# Substitutions in a minibinder against a DUF5615 protein

The target was a bacterial DUF5615 domain-containing protein. Its site combined a helical face, a strand near the C-terminus, the loop before that strand and a short helix after it.

Target sequence: MASMSDFIVYLDECLDSDKLIALLKREGWAVISPRDVGTLGRSDANHLEFCAQHGYSLLTADPDDFLALHRQWQAQGRKHSGILAVYAERDLSKNMSDHDIVQAIKKLLASGVPIADQFIVLNHWR

Starting minibinder, 65 residues: MSKEEELKEVIYKNFSQLEKYYRSRGNEKALKIVEVFKKPIKRVEEEYFTTFLESFAAAIERAEQ

A model of the two together, with the target as the first chain:
């Protein structure tokens, strides 16, 4: 029902670019940048904690660090608003472009799959 | 075939049985969830396999409500 209107995406520092932000905003999603909210340079754990406090889904290109955090939070019973990960493909010609990332998020949101408290790899949604 | 590949093949076959099950029950939401997870299952990397299945389980639980 209101899942699209509730989706707020927070970009990790590696993805905090004007181009990706513009593409995400064009879809009508709220986009949070570390540059704009004063979280630039904080630890991965601090970024995830910030996202959980505000109901933000964290979009990251550093899946290994955030997968480890996700598993720690699961063991502790801590909840977050979703981690959306993009990894570098073994065959670099298959890497997700900014457009591919946006389209994968659209498919995910349209699918009805819960994002809250999940670690989701967008490469699987292309 | 490695152990990972054997497990993925078993899960792929289980997804196929779940498609038949949900189709016969008329649960179109759950059927769609099975279809979207079945498509990528064989190419899901070892390190992401568990979280992939956890997301599937969460989605199915919601679709069965």
């Amino acid at each position: 029902m209101a899942s699209m209107s509730d989706f707020i995406v927070y970009l990790d520092e590696c993805l905090d670019s004007d181009k990706l932000i513009a593409l995400l905003k064009r879809e009508g999603w709220a986009v949070i940048s570390p540059r704009d909210v004063g979280t630039l340079g904080r630890s991965d754990a601090n970024h995830l904690e910030f996202c959980a406090q505000h109901g933000y889904s964290l979009l990251t290109a550093d899946p290994d660090d955030f997968l480890a955090l996700h598993r720690q939070w699961q063991a502790q019973g801590r909840k977050h608003s979703g981690i959306l990960a993009v990894y570098a493909e073994r065959d670099l010609s298959k890497n997700m472009s900014d457009h591919d990332i946006v389209q994968a998020i659209k498919k995910l949101l349209a699918s009805g799959v819960p994002i809250a408290d999940q670690f989701i790899v967008l490469n699987h949604w292309r | 075939m490695s152990k990972e590949e054997e497990l993925k093949e078993v899960i792929y076959k289980n997804f196929s049985q779940l498609e038949k099950y949900y189709r016969s029950r008329g649960n179109e939401k759950a059927l769609k969830i099975v279809e979207v997870f079945k498509k990528p299952i064989k190419r899901v990397e070892e390190e992401y396999f568990t979280t992939f299945l956890e997301s599937f389980a969460a989605a199915i639980e919601r679709a069965e409500q």

All structures and outcomes here were computed by a structure prediction model rather than measured, and may not reflect real binding.

At the start, binder helix 2 laid V36, F37 and P40 over target V113, H124 and W125. Binder helix 3 set Y48 among target P63, L67, Y87, F119 and V121, then ran toward target P114. Each design was built on, and compared with, the best one so far, called the parent sequence. All substitutions were in the binder.

## Q17E, E47K, S55N and R62E

When Q17E, E47K, S55N and R62E went into the binder, predicted affinity rose. On helix 3, K47 formed a salt bridge with target D64, which glutamate could not do. N55 kept serine's hydrogen bond to target Q118, and its longer side chain also reached the F119 backbone. E62 stayed against target P114 but lost arginine's bond to the G112 backbone, while position 17, on helix 1, made no lasting contact. The new polar pairings plausibly helped, though neither was isolated. This design became the parent sequence.

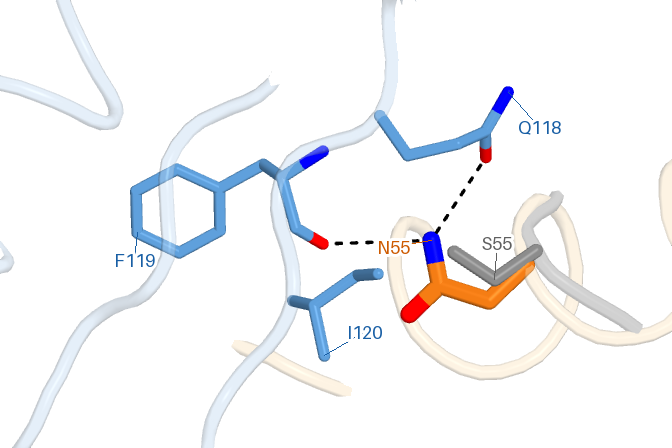
S55N, with the old side chain gray, the new one orange and target Q118, F119 and I120 blue. In every panel, a dashed line is a polar contact in that particular model; the text goes by what most predictions agree on, which may be fewer bonds.

## R43K, E45A, E54D and A58R

The variant with R43K, E45A, E54D and A58R was predicted to lose much of its affinity. K43, on helix 2, lost the hydrogen bond to the target N123 backbone. D54, a carbon shorter than glutamate, lost both a salt bridge to target R71 and a hydrogen bond to Q74. Loop position 45 remained peripheral. R58 paired with target D117, but the binder shifted, and its Y48, N55 and A59 all gave up contacts.

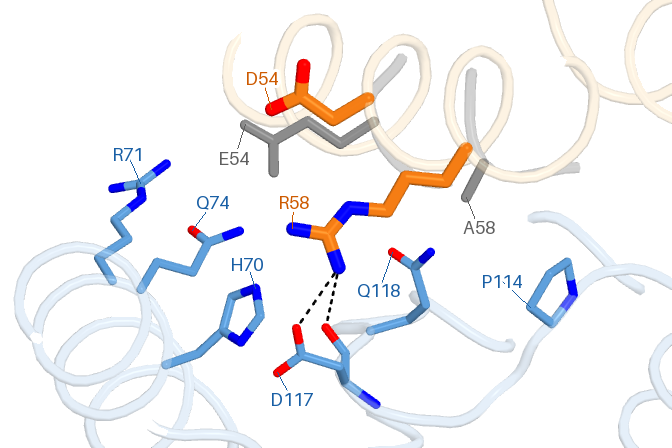
A58R and E54D near target R71, Q74 and D117.

## V36L, V44T, E54Y and E62M

Consider V36L, V44T, E54Y and E62M: relative to the parent sequence, predicted affinity was lowered. Uncharged Y54 lost the links to target R71 and Q74, and L36 only grazed target W125, where valine had packed. These losses apparently outweighed new hydrogen bonds, including one from loop residue T44 to target H124. M62 still lay against target P114.

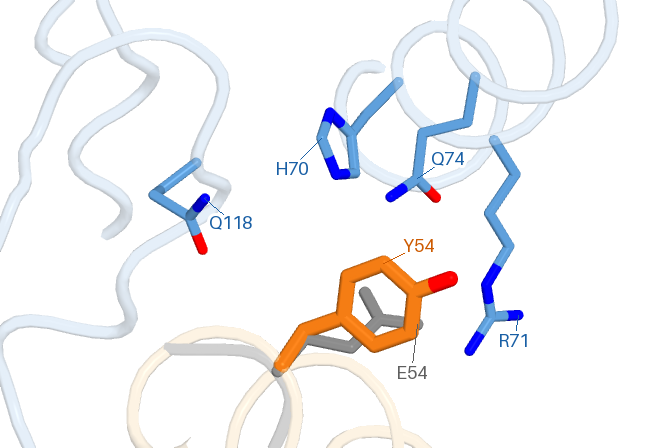
E54Y near target R71, Q74 and Q118.

## F37L, R43E, Y48F and T51V

With F37L, R43E, Y48F and T51V, the modelled binder appeared to bind about as tightly. L37 and V51 preserved the packing at their positions. F48 kept target Y87, V121 and H124 but left P63, L67 and F119. E43 lost the bond to target N123, and binder K47 lost its salt bridge. New contacts from binder K32 to target A110 and S111 may have compensated. The parent sequence was retained.

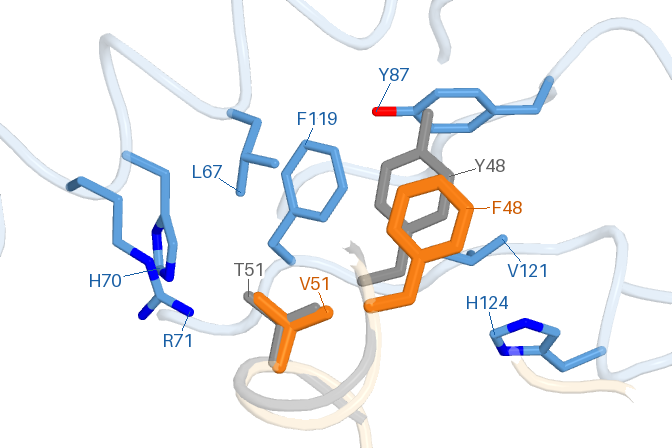
Y48F and T51V near target L67, Y87, F119 and V121.

## E45L and A58R

The binder with E45L and A58R was expected to bind far less avidly than the parent sequence. Previously, E45 had only brushed target Y87, and A58 target P114 and Q118. The variant could not be placed reliably, so contacts did not explain the loss.

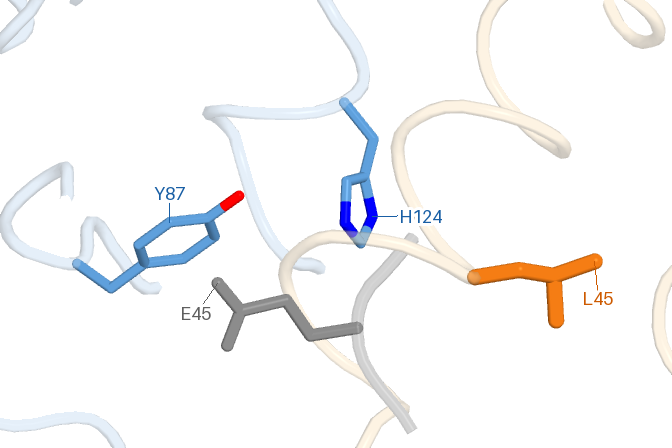
E45L laid onto the parent's pose, near target Y87 and H124.

## F37L, Y48W, F52Y and A59R

When F37L, Y48W, F52Y and A59R were introduced, predicted affinity fell sharply. No dependable pose emerged. In the parent, Y48 filled the patch around target V121, F52 met target H124, and F37 and A59 both touched target V113. Larger rings and a long, charged arginine may have crowded these surfaces; L37 had already appeared in a tolerated combination.

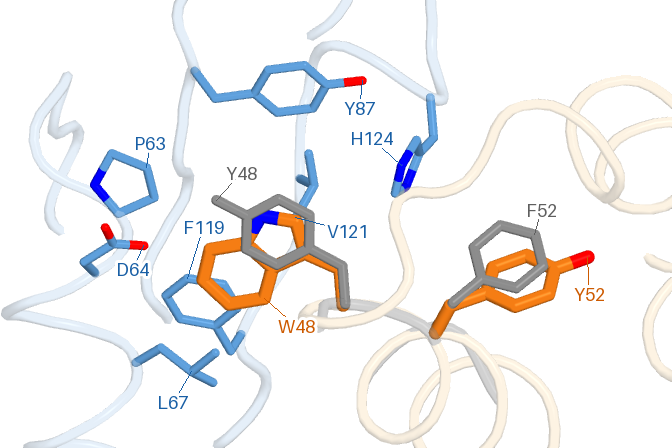
Y48W and F52Y laid onto the parent's pose, near target Y87, V121 and H124.

## E54K and N55Y

The variant with E54K and N55Y was predicted to lose a great deal of affinity, and its placement was uncertain. Lysine put a positive charge where glutamate had paired with target R71, and tyrosine replaced the small amide bonded to target Q118 and F119. Repulsion, lost hydrogen bonds or both could have been responsible.

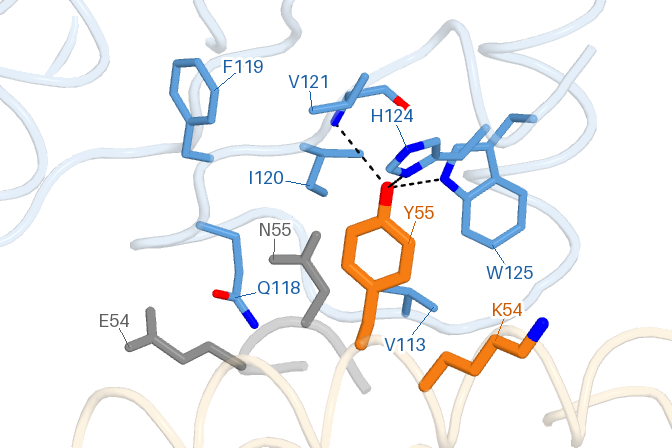
N55Y and E54K with target Q118, F119 and I120.

## R43M and E45L

For R43M with E45L, computed affinity was greatly lowered relative to the parent sequence. Methionine could not supply arginine's hydrogen bond to target N123, and leucine removed a loop charge near target Y87. Without a trustworthy pose the cause stayed unclear, especially as the R43E design had tolerated losing that bond.

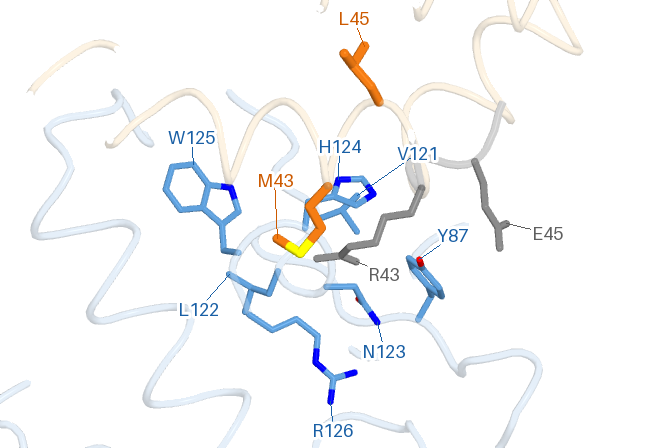
R43M and E45L laid onto the parent's pose, near target Y87, N123 and H124.

## R43D, V44L, K47T and F52N

With R43D, V44L, K47T and F52N, the modelled binder appeared to bind far less tightly. D43 lost the bond to target N123, and T47 the salt bridge to target D64. L44 still rested on target H124, but small, polar N52 hardly reached that ring. Binder F37 and Y48 also lost packing, suggesting that the disturbance spread along both helices.

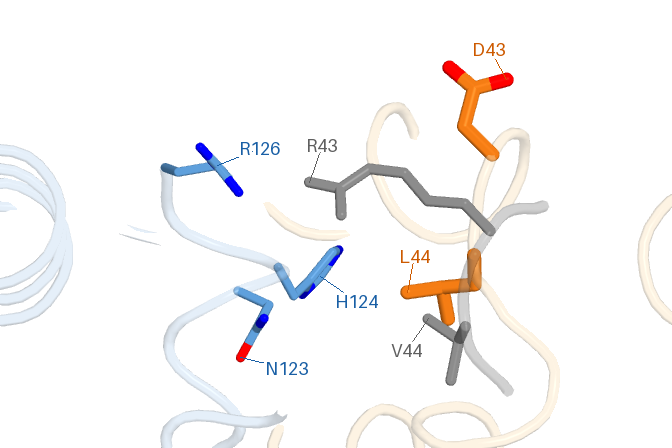
V44L and R43D near target N123, H124 and R126.

## F49I and T51S

The binder with F49I and T51S was expected to bind more avidly than the parent sequence. On helix 3, S51 lay against target F119 as threonine had, despite lacking its methyl group, and neither residue at 49 made lasting target contact. The contacts did not explain the gain, nor show which substitution produced it. Both were carried into the new parent sequence.

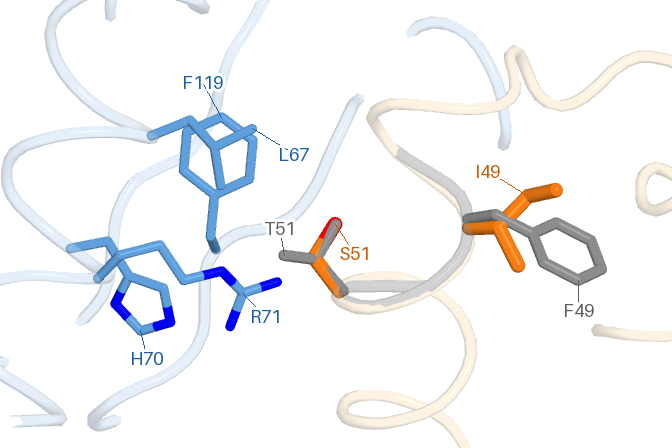
T51S and F49I with target L67, R71 and F119.

## N55V and E62P

When N55V and E62P were put in, predicted affinity dropped steeply. V55 packed against target Q118 and I120 but had no polar group to replace asparagine's hydrogen bonds. P62 lost contact with target P114, and binder F52 left target H124. Proline may also have distorted the end of helix 3.

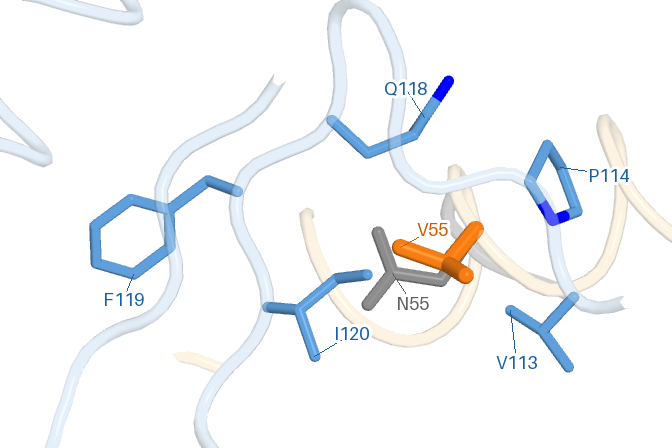
N55V near target Q118, F119 and I120.

## I33T, V44I, N55Q and E62M

The variant with I33T, V44I, N55Q and E62M was predicted to suffer a large loss of affinity. Q55 kept an amide, yet traded the hydrogen bonds to target Q118 and F119 for packing on I120, suggesting that length mattered. I44 and M62 maintained packing, but T33 lost helix 2's light touch on target S111 and V113, and binder F52 again left target H124.

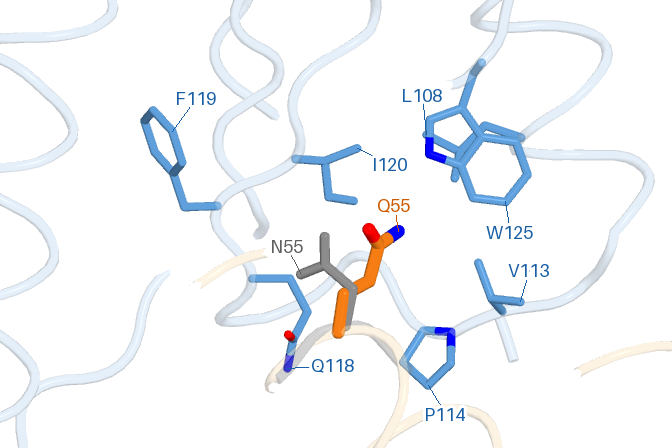
N55Q near target Q118, F119 and I120.

## P40V, R43Q, E45M and Y48Q

Consider P40V, R43Q, E45M and Y48Q: predicted affinity fell far below the parent's, with no reliable pose. P40 and R43 had held target H124 and N123, with E45 at the margin. Replacing the broad Y48 ring with polar glutamine probably left the hydrophobic patch around target F119 poorly covered, although its share was not isolated.

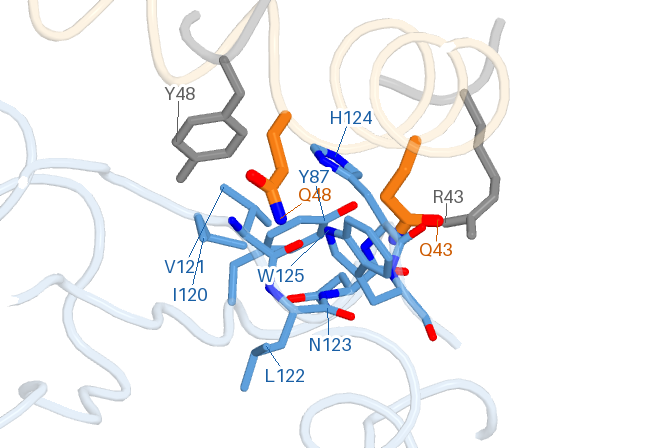
Y48Q and R43Q laid onto the parent's pose, near target Y87, V121 and N123.

## K47Y, Y48K, E54H and N55L

With K47Y, Y48K, E54H and N55L, the binder appeared in the prediction to bind much less tightly. Its position was unresolved. The substitutions removed the charged partners of target D64 and R71 and the amide bonded to the target strand, while putting a charge in place of the central ring. Any of these could have contributed.

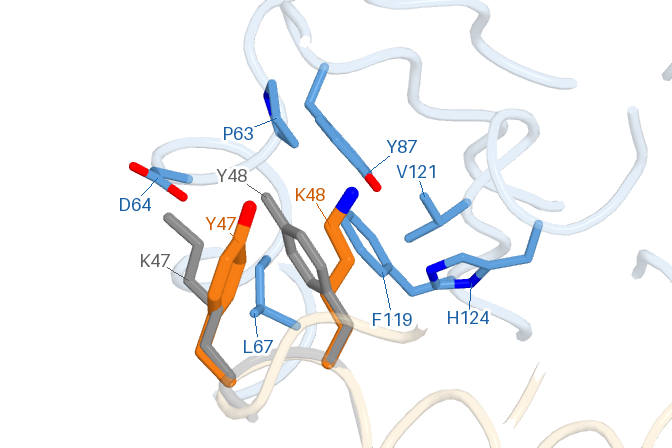
Y48K and K47Y laid onto the parent's pose, near target D64, L67 and F119.

## T50S and E62K

The binder with T50S and E62K was expected to bind about as avidly as the parent sequence. S50 hydrogen-bonded to target R71, which threonine had only skimmed. K62 kept the packing on target P114 and added a bond to the G112 backbone. These bonds brought no clear benefit, perhaps because water competes well for such groups. Neither substitution was kept.

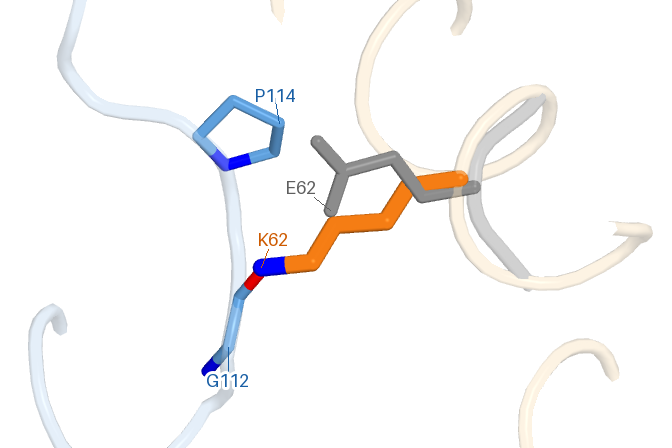
E62K near target G112 and P114.

## R43Q and N55Y

When the binder received R43Q and N55Y, computed affinity fell heavily. Y55 spread across target L108, V113, P114, Q118, I120 and W125 and bonded to the P114 backbone, but gave up asparagine's bonds to the strand. Q43 lost its bond to target N123, and binder S51 left target F119. Broader packing apparently could not offset these losses.

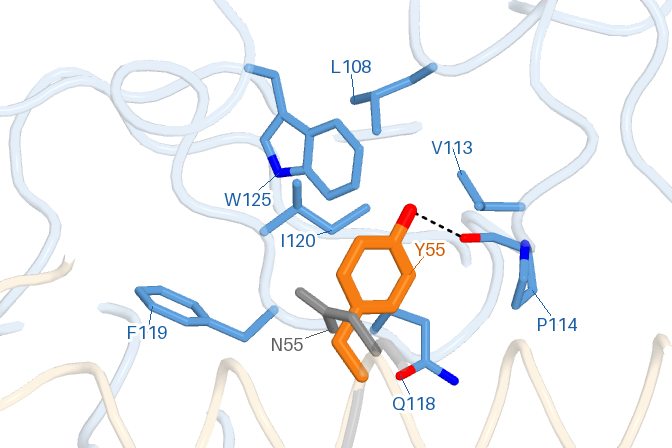
N55Y among target V113, P114, Q118, I120 and W125.

## V44L, Y48F, F52Y and A58L

The variant with V44L, Y48F, F52Y and A58L was predicted to lose much of the parent's affinity. L44 and F48 kept their partners, and L58 added target Q118 to its contact with P114. However, Y52 scarcely met target H124, and binder S51 lost target F119. Extra bulk may have kept helix 3 from seating closely.

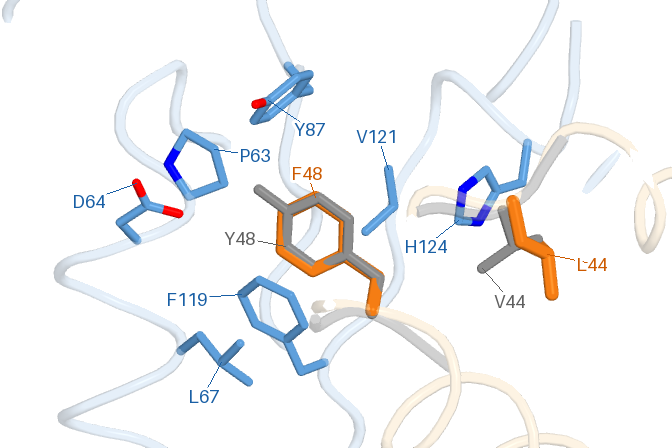
Y48F and V44L near target Y87, F119 and H124.

## F37Y, E45R, K47R and E62K

For F37Y, E45R, K47R and E62K, predicted affinity was greatly lowered. R45 packed against target Y87 and bonded to the A88 backbone, but sat near the like charge of target R90. R47 preserved the salt bridge to target D64. The more polar Y37 lost target W125, K62 only grazed target P114, and binder R43, Y48 and S51 shed contacts. Repulsion and poorer packing were both plausible causes.

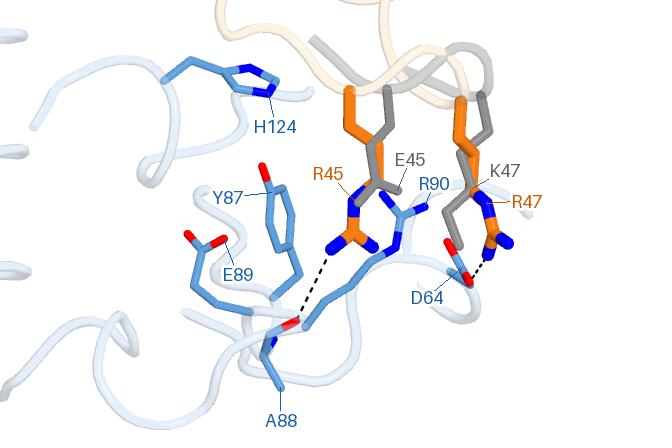
E45R and K47R near target D64, Y87, A88 and R90.

## I33L, R43K, K47A and S51G

With I33L, R43K, K47A and S51G, the modelled binder appeared to bind far less tightly. K43, A47 and G51 lost their respective links to target N123, D64 and F119. The binder moved, leaving L33 brushing target G41 instead of S111 and V113. Glycine may also have loosened helix 3.

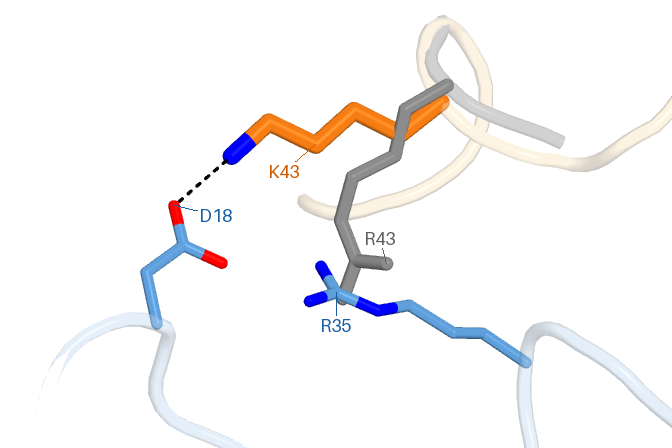
R43K, with the old binder laid onto the new pose, and target D18 and R35.

## What the predictions favored

The best design carried Q17E, E47K, F49I, T51S, S55N and R62E. It had a confidently modelled interface and higher predicted affinity than the start.

Final sequence: MSKEEELKEVIYKNFSELEKYYRSRGNEKALKIVEVFKKPIKRVEEKYITSFLENFAAAIEEAEQ

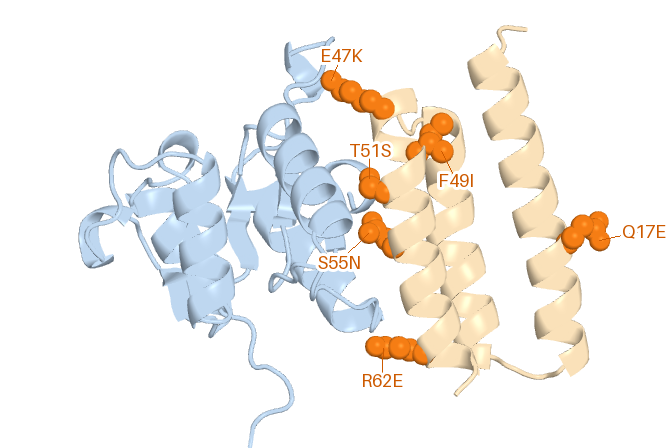
The final complex, with the target pale blue, the binder pale orange and substituted side chains as orange spheres.

The predictions favored a hydrophobic center: an aromatic ring at binder 48 against target Y87, F119 and V121, with binder V36, F37, P40, V44 and F52 covering target V113, H124 and W125. Small side chains at binder 51, 58 and 59 appeared to suit the close approach of helix 3.

Around that center, they favored a positive residue at binder 47 for target D64, glutamate at 54 for target R71 and Q74, and asparagine at 55 for target Q118 and the F119 backbone. Binder R43 added a bond to target N123, though one design tolerated losing both this and the D64 pairing. Binder 62 accepted either charge.

Designs fared poorly when they replaced E45, F52, E54 or N55, enlarged 58 or 59, made 48 nonaromatic, or put proline or glycine into helix 3. Because substitutions always came in groups, these were cautions rather than isolated effects. Overall, the predictions favored matching charge and side-chain length to the target over adding bulk for more contact.